Interviewer: The target is a bacterial plasmid stabilization protein, and its site mixes greasy side chains with charged ones. How does a nanobody cover the first kind without leaving the second short of partners?

Designer: Each mutation shifts that balance. The structures and binding effects here are computed, not measured, and could be mistaken.

Interviewer: The target sequence is: MSPRQIDVHPEAVAEARAAAQWYRERSALATDAFLAELDRAVERITENPEMYPRYVRGTRRYLLQRFPFYLVYREVSGKLEVVAIAHGRRKPGYWKRRIA

The starting nanobody, numbered sequentially along its chain, is: QVQLQESGGGLVQPGGSLRLSCAASGTIFNVNRMGWYRQAPGKERELVASISLFRPPKYAESVEGRFTISRDNVKNTLYLQMNSLKPEDTAMYYCRDERSGSWGQGTQVTVSS

Structure prediction before any mutation:
């Protein structure tokens, strides 16, 4: 079957890159592991978008295994969108304007 | 299925520049890892540059500072800007979608005086 369409919001990309930079300043191995988990998360969300827990405002979240981050995503008109790549300590819903 | 079509190769003098293009379809272009590879006669195919959504671009040591990988997510096109070309850069250049493992047909770059 054709792969499911998915976009990552530019601010979510910026969040991931900032986190990767923080890890890069501390550990190359942690950086590589973090980025690999992000790649796998996008792949898994694309494969089974309904598998992960519902969250606020019509979204779902995918929790990374080894890092304190989660991906917030939704489906609109058959297309998936990752709206945030959020650190667990961020205020819930801080990304809400990305989906308004 | 994934389709990749390279263009922009040719004959150029040492020190010259070329820009390679790779038009992609049948893939999630904006999130997939993409790469440029090259193969000189009698040598193994080698990675030249790669780009992904969450990582900065990566380059082979031999081309760093001279080549720039980029992509246009509206046109689903991957680019390789090649500056300060040397005879050693002569090779067939291939585009690859790393997620599917699919290759393009290649475009020849020849650097000769």
């Amino acid at each position: 079957m054709s792969p499911r369409q998915i976009d990552v919001h530019p601010e979510a990309v910026a969040e991931a890159r900032a986190a990767a930079q923080w890890y890069r300043e501390r550990s190359a191995l942690a950086t590589d592991a973090f980025l690999a988990e992000l790649d796998r998360a996008v792949e898994r969300i694309t494969e089974n978008p309904e598998m992960y827990p519902r969250y606020v405002r019509g979204t779902r979240r995918y929790l990374l295994q080894r890092f304190p981050f989660y991906l917030v995503y939704r489906e609109v008109s058959g297309k998936l969108e990752v709206v945030a790549i959020a650190h667990g300590r961020r205020k819930p819903g801080y990304w809400k304007r990305r989906i308004a | 299925q994934v389709q990749l079509q390279e263009s922009g190769g040719g004959l150029v003098q040492p020190g010259g520049s070329l820009r390679l293009s790779c038009a992609a379809s049948g893939t999630i272009f904006n999130v997939n890892r993409m790469g440029w590879y090259r193969q000189a006669p009698g040598k193994e195919r080698e990675l030249v540059a790669s780009i992904s959504l969450f990582r900065p671009p990566k380059y082979a040591e031999s081309v760093e500072g001279r080549f720039t990988i980029s992509r246009d997510n509206v046109k689903n096109t991957l680019y390789l800007q090649m500056n300060s070309l040397k005879p050693e850069d002569t090779a067939m250049y291939y585009c690859r979608d790393e997620r599917s493992g699919s290759w393009g047909q290649g475009t020849q770059v020849t650097v000769s005086s």

Where do they meet?

Designer: The nanobody's CDR1 lies by the target's N-terminal segment, CDR2 covers a hydrophobic patch between strands and helices, and CDR3 reaches the target's Glu43. Mutations are always in the nanobody, and the residues they contact are the target's.

Interviewer: Does the Phe54→Asn variant bind less well than the starting design?

Designer: Yes, it is predicted to. In CDR2, Phe54 rests against the target's Ala16, Leu38, Val42 and Ile85. With Asn, no reliable pose emerges, probably because a small polar amide cannot fill that greasy space.

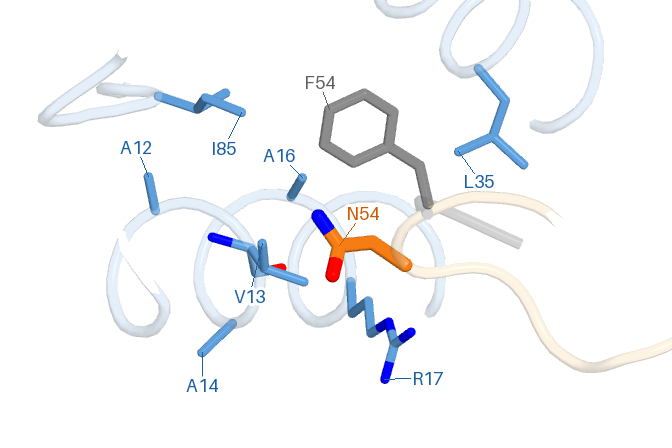
Phe54→Asn laid onto the earlier pose near Ala16, Leu35 and Ile85, with the old side chain gray, the new one orange and target residues blue. The close-ups each come from a single predicted structure, whose polar contacts are dashed; the description keeps to bonds found in a majority of the models.

Interviewer: Is Ser52→Asn/Phe54→Ile an affinity gain?

Designer: No, predicted affinity falls. Ser52 only grazes the target's Arg17, and the variant's placement is uncertain. Ile keeps position 54 hydrophobic but may lack the ring's reach, though either mutation could be responsible.

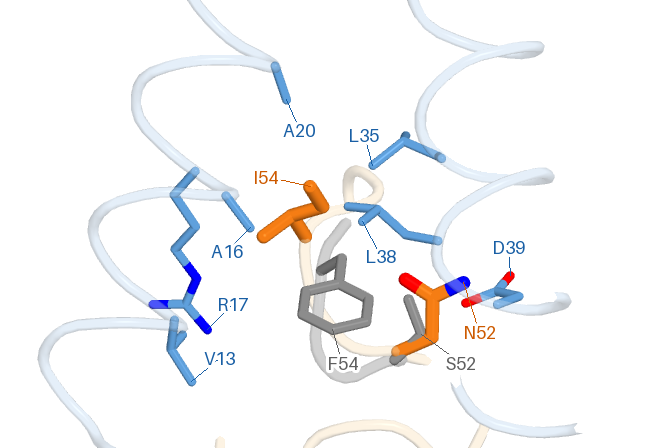
Ser52→Asn/Phe54→Ile with the target's Ala16, Arg17 and Leu38.

Interviewer: Would Pro56→Leu/Arg99→Thr bind less well?

Designer: Yes, less well in the prediction. Pro56 has no stable contact, while Arg99 in CDR3 leans on the target's Glu43. The variant has no dependable pose. Losing proline may loosen CDR2, and Thr lacks arginine's length and charge.

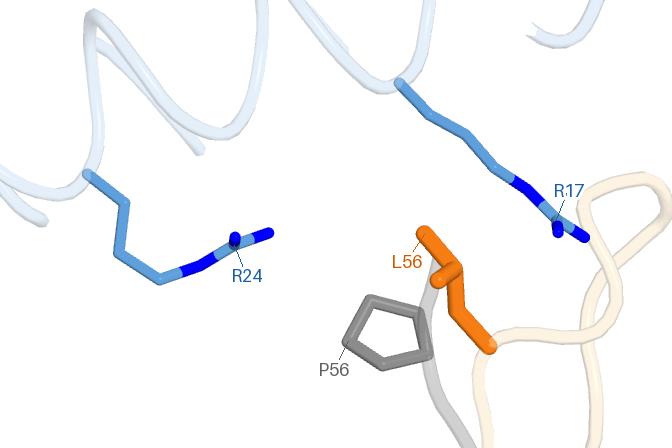
Pro56→Leu laid onto the earlier pose, near the target's Arg17 and Arg24.

Interviewer: Ser52→Thr/Arg99→His would impair recognition. True?

Designer: True, as modelled. The same light touch on Arg17 and contact with Glu43 are at stake, but the new pose is too uncertain to show which mutation matters.

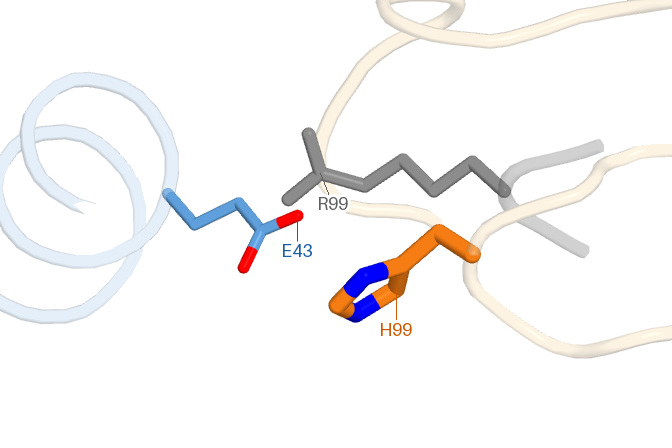
Arg99→His beside the target's Glu43.

Interviewer: Will the target be bound less tightly after Leu53→Arg/Arg55→Ile?

Designer: Yes, that is the prediction. Leu53 sits against the target's Val8 and Val13, and Arg55 against Leu35. No convincing pose remains. Putting a charge among valines is a plausible cost, though position 55 changes too.

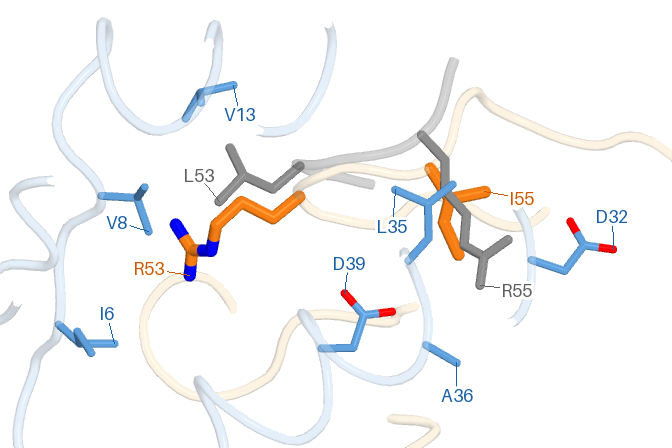
Leu53→Arg/Arg55→Ile with the target's Val8, Val13 and Leu35.

Interviewer: Good or bad for binding: Val31→Gln/Leu53→Phe?

Designer: Good, by prediction, and this becomes the best design so far. Gln31 gives up valine's contact with the target's Ile6. Phe53 spans Val8 and Val42, where Leu touched Val8 and Val13 and made a backbone hydrogen bond to Arg17.

The pose shifts: the nanobody's Asn30 trades a hydrogen bond to Asp7 for contact with Val42, Asn32 bonds to Asp39, and Phe54 reaches Val8. The larger ring may bridge strand and helix better, but this pair alone cannot assign credit.

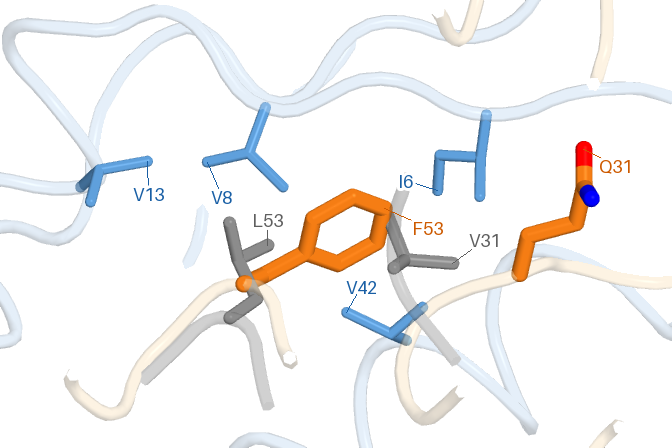
Val31→Gln/Leu53→Phe with the target's Ile6, Val8, Val13 and Val42.

Interviewer: Does Asn32→Tyr bind less well than that new design?

Designer: Yes, less well as computed. Asn32's hydrogen bond to the target's Asp39 gives way to a ring that touches Val42 and bonds to Thr46. The nanobody moves, gaining CDR2 bonds to Asp39 but losing the bond from framework Asn73 to the target's Asp7. The extra bulk seems to displace a better arrangement.

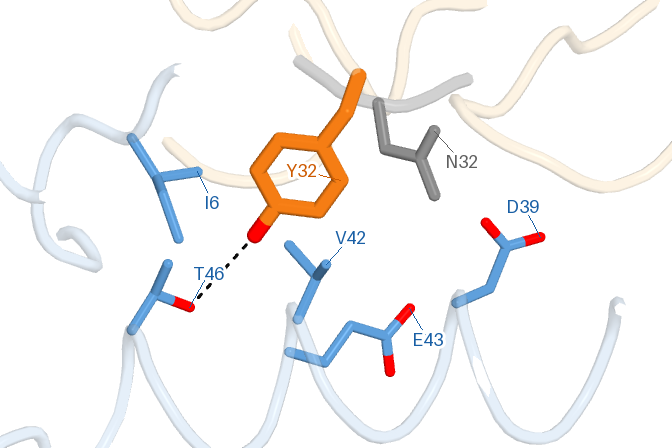
Asn32→Tyr with the target's Asp39, Val42 and Thr46.

Interviewer: Does Ile28→Leu/Asn32→Leu raise affinity?

Designer: No, it lowers predicted affinity. Leu28 meets the target's Arg4 more fully than Ile did, and Leu32 lies against Val42 and Glu43 but cannot hydrogen-bond to Asp39. Again the pose moves and Asn73 loses Asp7, suggesting that the small amide at 32 helps position the nanobody.

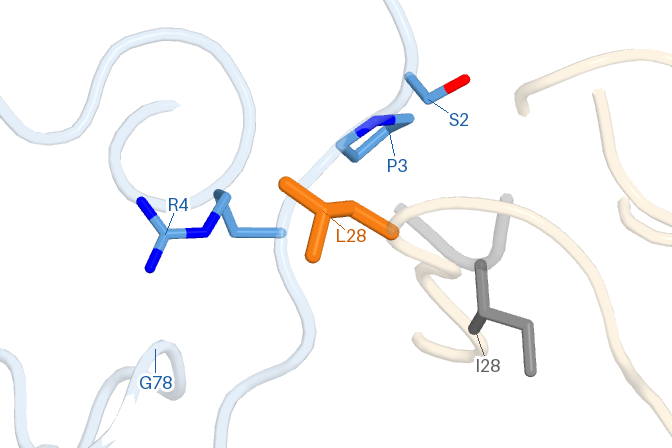
Ile28→Leu near the target's Pro3 and Arg4, with the old binder laid onto the new pose.

Interviewer: Would Arg99→Phe weaken binding?

Designer: No, it is expected to bind about as well, so Arg stays. Salt bridges to the target's Glu43 and Glu47 give way to a ring lying against both. New backbone hydrogen bonds, from CDR1 to Arg4 and CDR2 to Arg17, may compensate. The charge at 99 appears dispensable here.

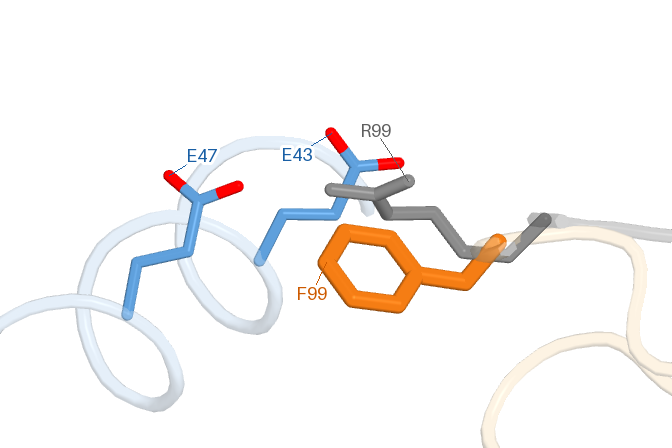
Arg99→Phe with the target's Glu43 and Glu47.

Interviewer: Arg55→Gln/Arg99→Pro would impair recognition. True?

Designer: True, in the prediction. Gln55 still touches the target's Leu35, but the salt bridge to Asp39 and backbone bond to Arg17 disappear. Pro99 touches Glu43 and forms no salt bridges. Since Phe is tolerated at 99, I suspect position 55, though proline could also distort CDR3.

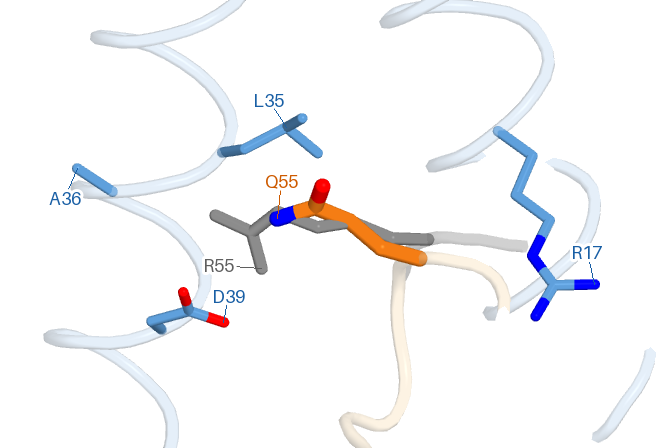
Arg55→Gln with the target's Arg17, Leu35 and Asp39.

Interviewer: Will binding be looser after Phe53→Gln/Arg99→Ser?

Designer: Yes, it is predicted to be much looser. Gln53 keeps the target's Val8 but loses Val42, and Ser99 offers Glu43 a hydrogen bond in place of arginine's salt bridges. Weaker hydrophobic cover at 53 probably contributes, although the two effects are entangled.

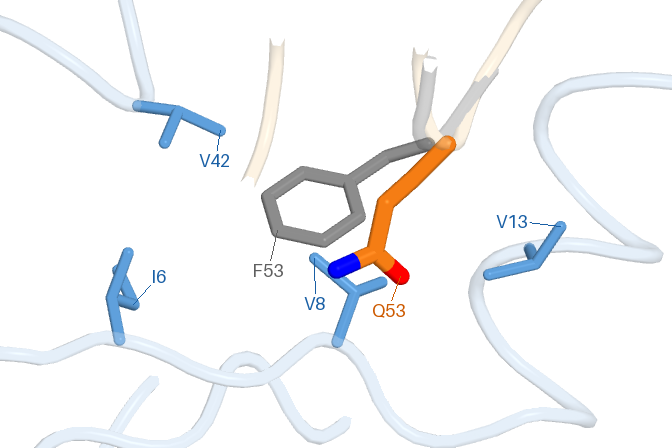
Phe53→Gln with the target's Val8 and Val42.

Interviewer: Good or bad: Thr27→Val?

Designer: Neither, as modelled, and Thr stays. This CDR1 residue rests on the target's Pro3, which the similarly shaped Val only brushes. That peripheral contact seems to count for little.

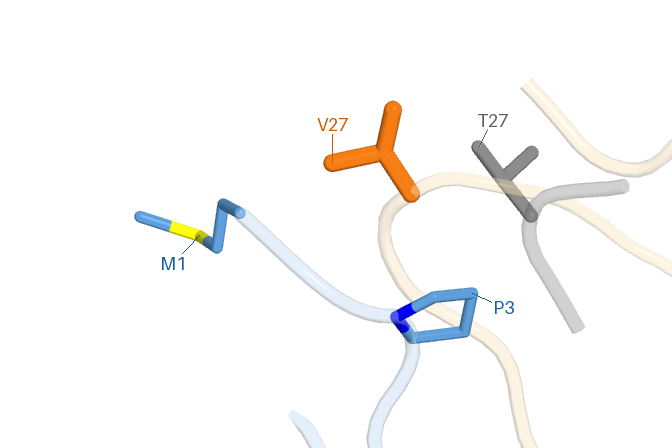
Thr27→Val near the target's Met1 and Pro3.

Interviewer: Does Phe53→Val bind less well than the best design so far?

Designer: Yes, far less well in the prediction. Val touches the target's Val8 but falls short of Val42. The nanobody's Asn30 also loses Val42, and Asn73 loses Asp7. Being hydrophobic is apparently not enough here without reach.

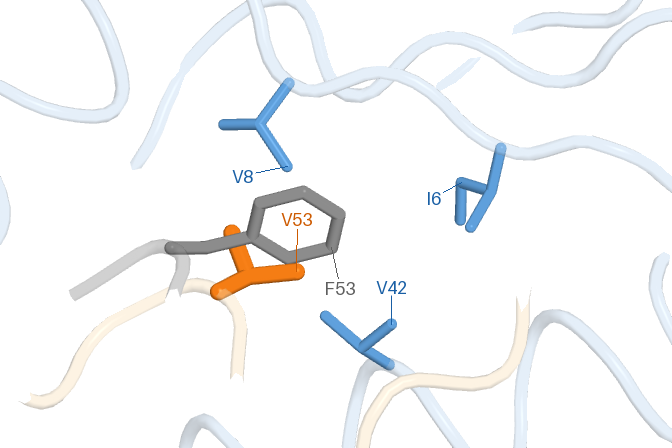
Phe53→Val with the target's Ile6, Val8 and Val42.

Interviewer: Is Arg55→Phe a gain-of-affinity mutation?

Designer: No, it reduces computed affinity. The ring lies against the target's Leu35, Ala36 and Asp39, but the Asp39 salt bridge and the backbone bond to Arg17 are gone. Arginine probably fits because its hydrocarbon stem covers the leucine while its tip pairs with the acid.

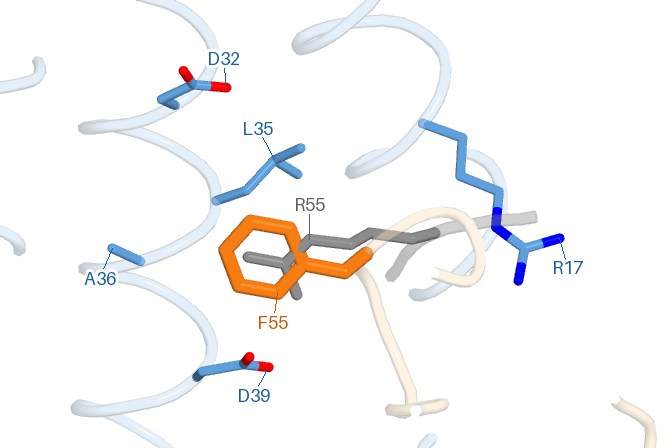
Arg55→Phe with the target's Leu35, Ala36 and Asp39.

Interviewer: Would Asn30→Asp bind less well?

Designer: No, it is predicted to bind better, and becomes the best design so far. Both residues touch the target's Val42, and the nanobody's Arg99 gains a hydrogen bond to Thr46. The contacts don't fully explain why an acid helps so near an acidic helix.

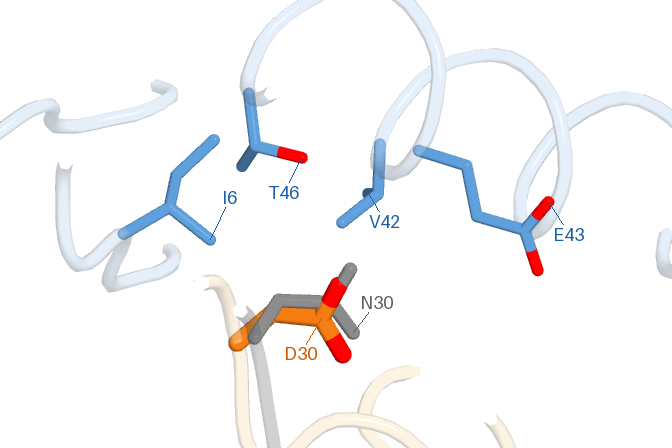
Asn30→Asp with the target's Val42, Glu43 and Thr46.

Interviewer: Arg33→Tyr/Ser52→Ala would impair recognition. True?

Designer: True, and the predicted loss is large. In CDR1, Arg33 forms a salt bridge with the target's Glu43, which Tyr scarcely reaches. Ala52 brushes Asp39, where Ser brushed Arg17. The pose shifts, parting the nanobody's Phe29 from Thr46, Asp30 from Val42 and Asn32 from Asp39. The lost charge pair is the likelier cause, but is not isolated.

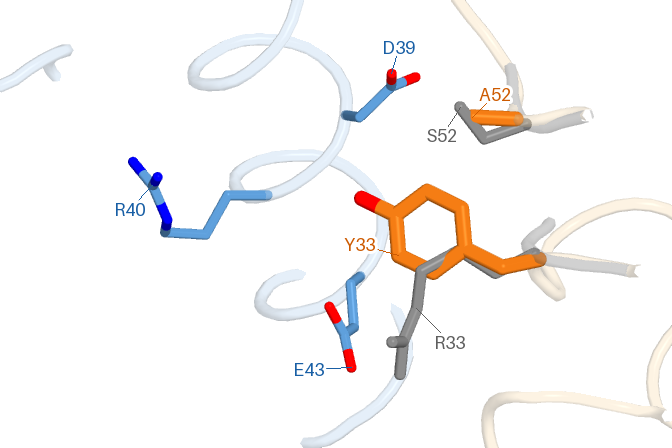
Arg33→Tyr/Ser52→Ala near the target's Asp39 and Glu43, with the old binder laid onto the new pose.

Interviewer: Will the target be held less tightly after Phe53→Leu?

Designer: Yes, far less tightly, by prediction. Restoring the original residue removes the ring spanning the target's Val8 and Val42, and leaves no trustworthy pose. This supports a major role for Phe53 in the earlier gain, while Gln31's share remains unknown.

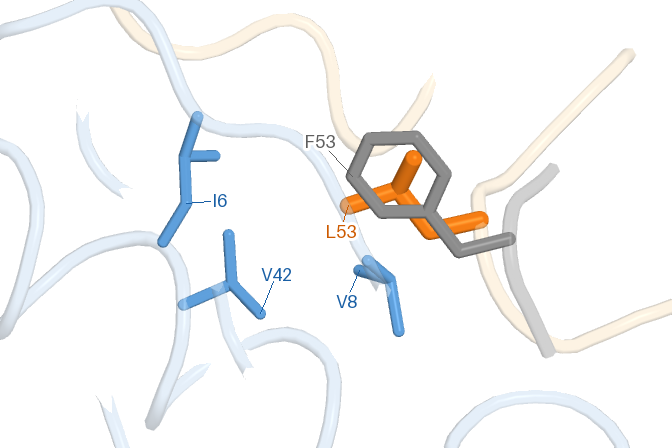
Phe53→Leu with the target's Ile6, Val8 and Val42.

Interviewer: Good or bad: Asp30→Tyr/Arg99→Asn?

Designer: Very bad, as computed. Tyr30 leaves the target's Val42 and hydrogen-bonds to Glu47 and the backbone of Glu43. Asn99 keeps none of arginine's contacts with Glu43, Thr46 and Glu47. The nanobody's Arg33 also loses its salt bridge and Phe53 loses Val42, so the new bonds seem to come at the expense of more useful contacts.

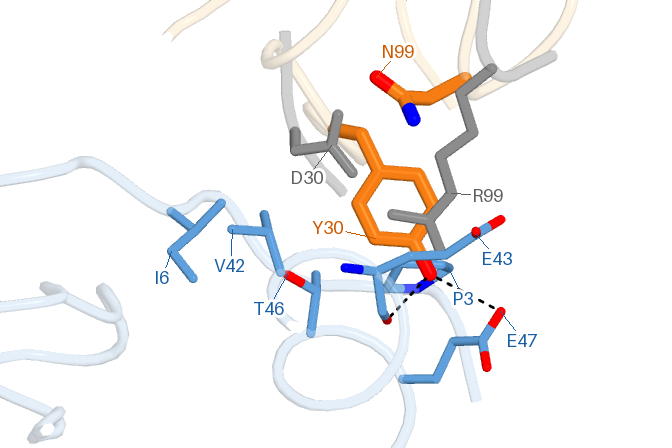
Asp30→Tyr/Arg99→Asn with the target's Val42, Glu43, Thr46 and Glu47.

Interviewer: Which design comes out best overall?

Designer: The one carrying Asn30→Asp/Val31→Gln/Leu53→Phe. It has a confidently modelled interface and is predicted to bind far better than the start. Its sequence is: QVQLQESGGGLVQPGGSLRLSCAASGTIFDQNRMGWYRQAPGKERELVASISFFRPPKYAESVEGRFTISRDNVKNTLYLQMNSLKPEDTAMYYCRDERSGSWGQGTQVTVSS

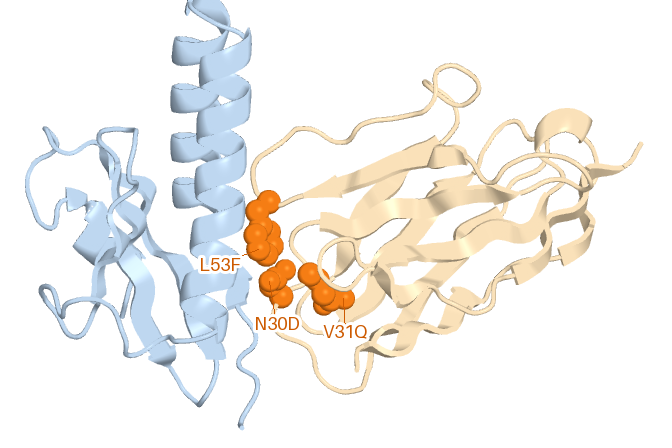
The final complex, with the target pale blue, the nanobody pale orange and side chains that differ from the start as orange spheres.

Interviewer: So what does this target want from a binder?

Designer: The predictions favor two aromatic rings in CDR2: Phe53 spanning the target's Val8 and Val42, and Phe54 against Val8, Ala16, Leu38, Val42 and Ile85. Around them, they favor polar partners for the acidic helix: Asn32 and Arg55 for the target's Asp39, and probably Arg33 for Glu43. Asp is preferred to Asn at nanobody position 30, while 99 accepts Arg or Phe, and 27 accepts Thr or Val.

They argue against smaller or polar side chains at 53 and 54, bulk at 32, and trading the Asp39 salt bridge at 55 for extra hydrophobic contact.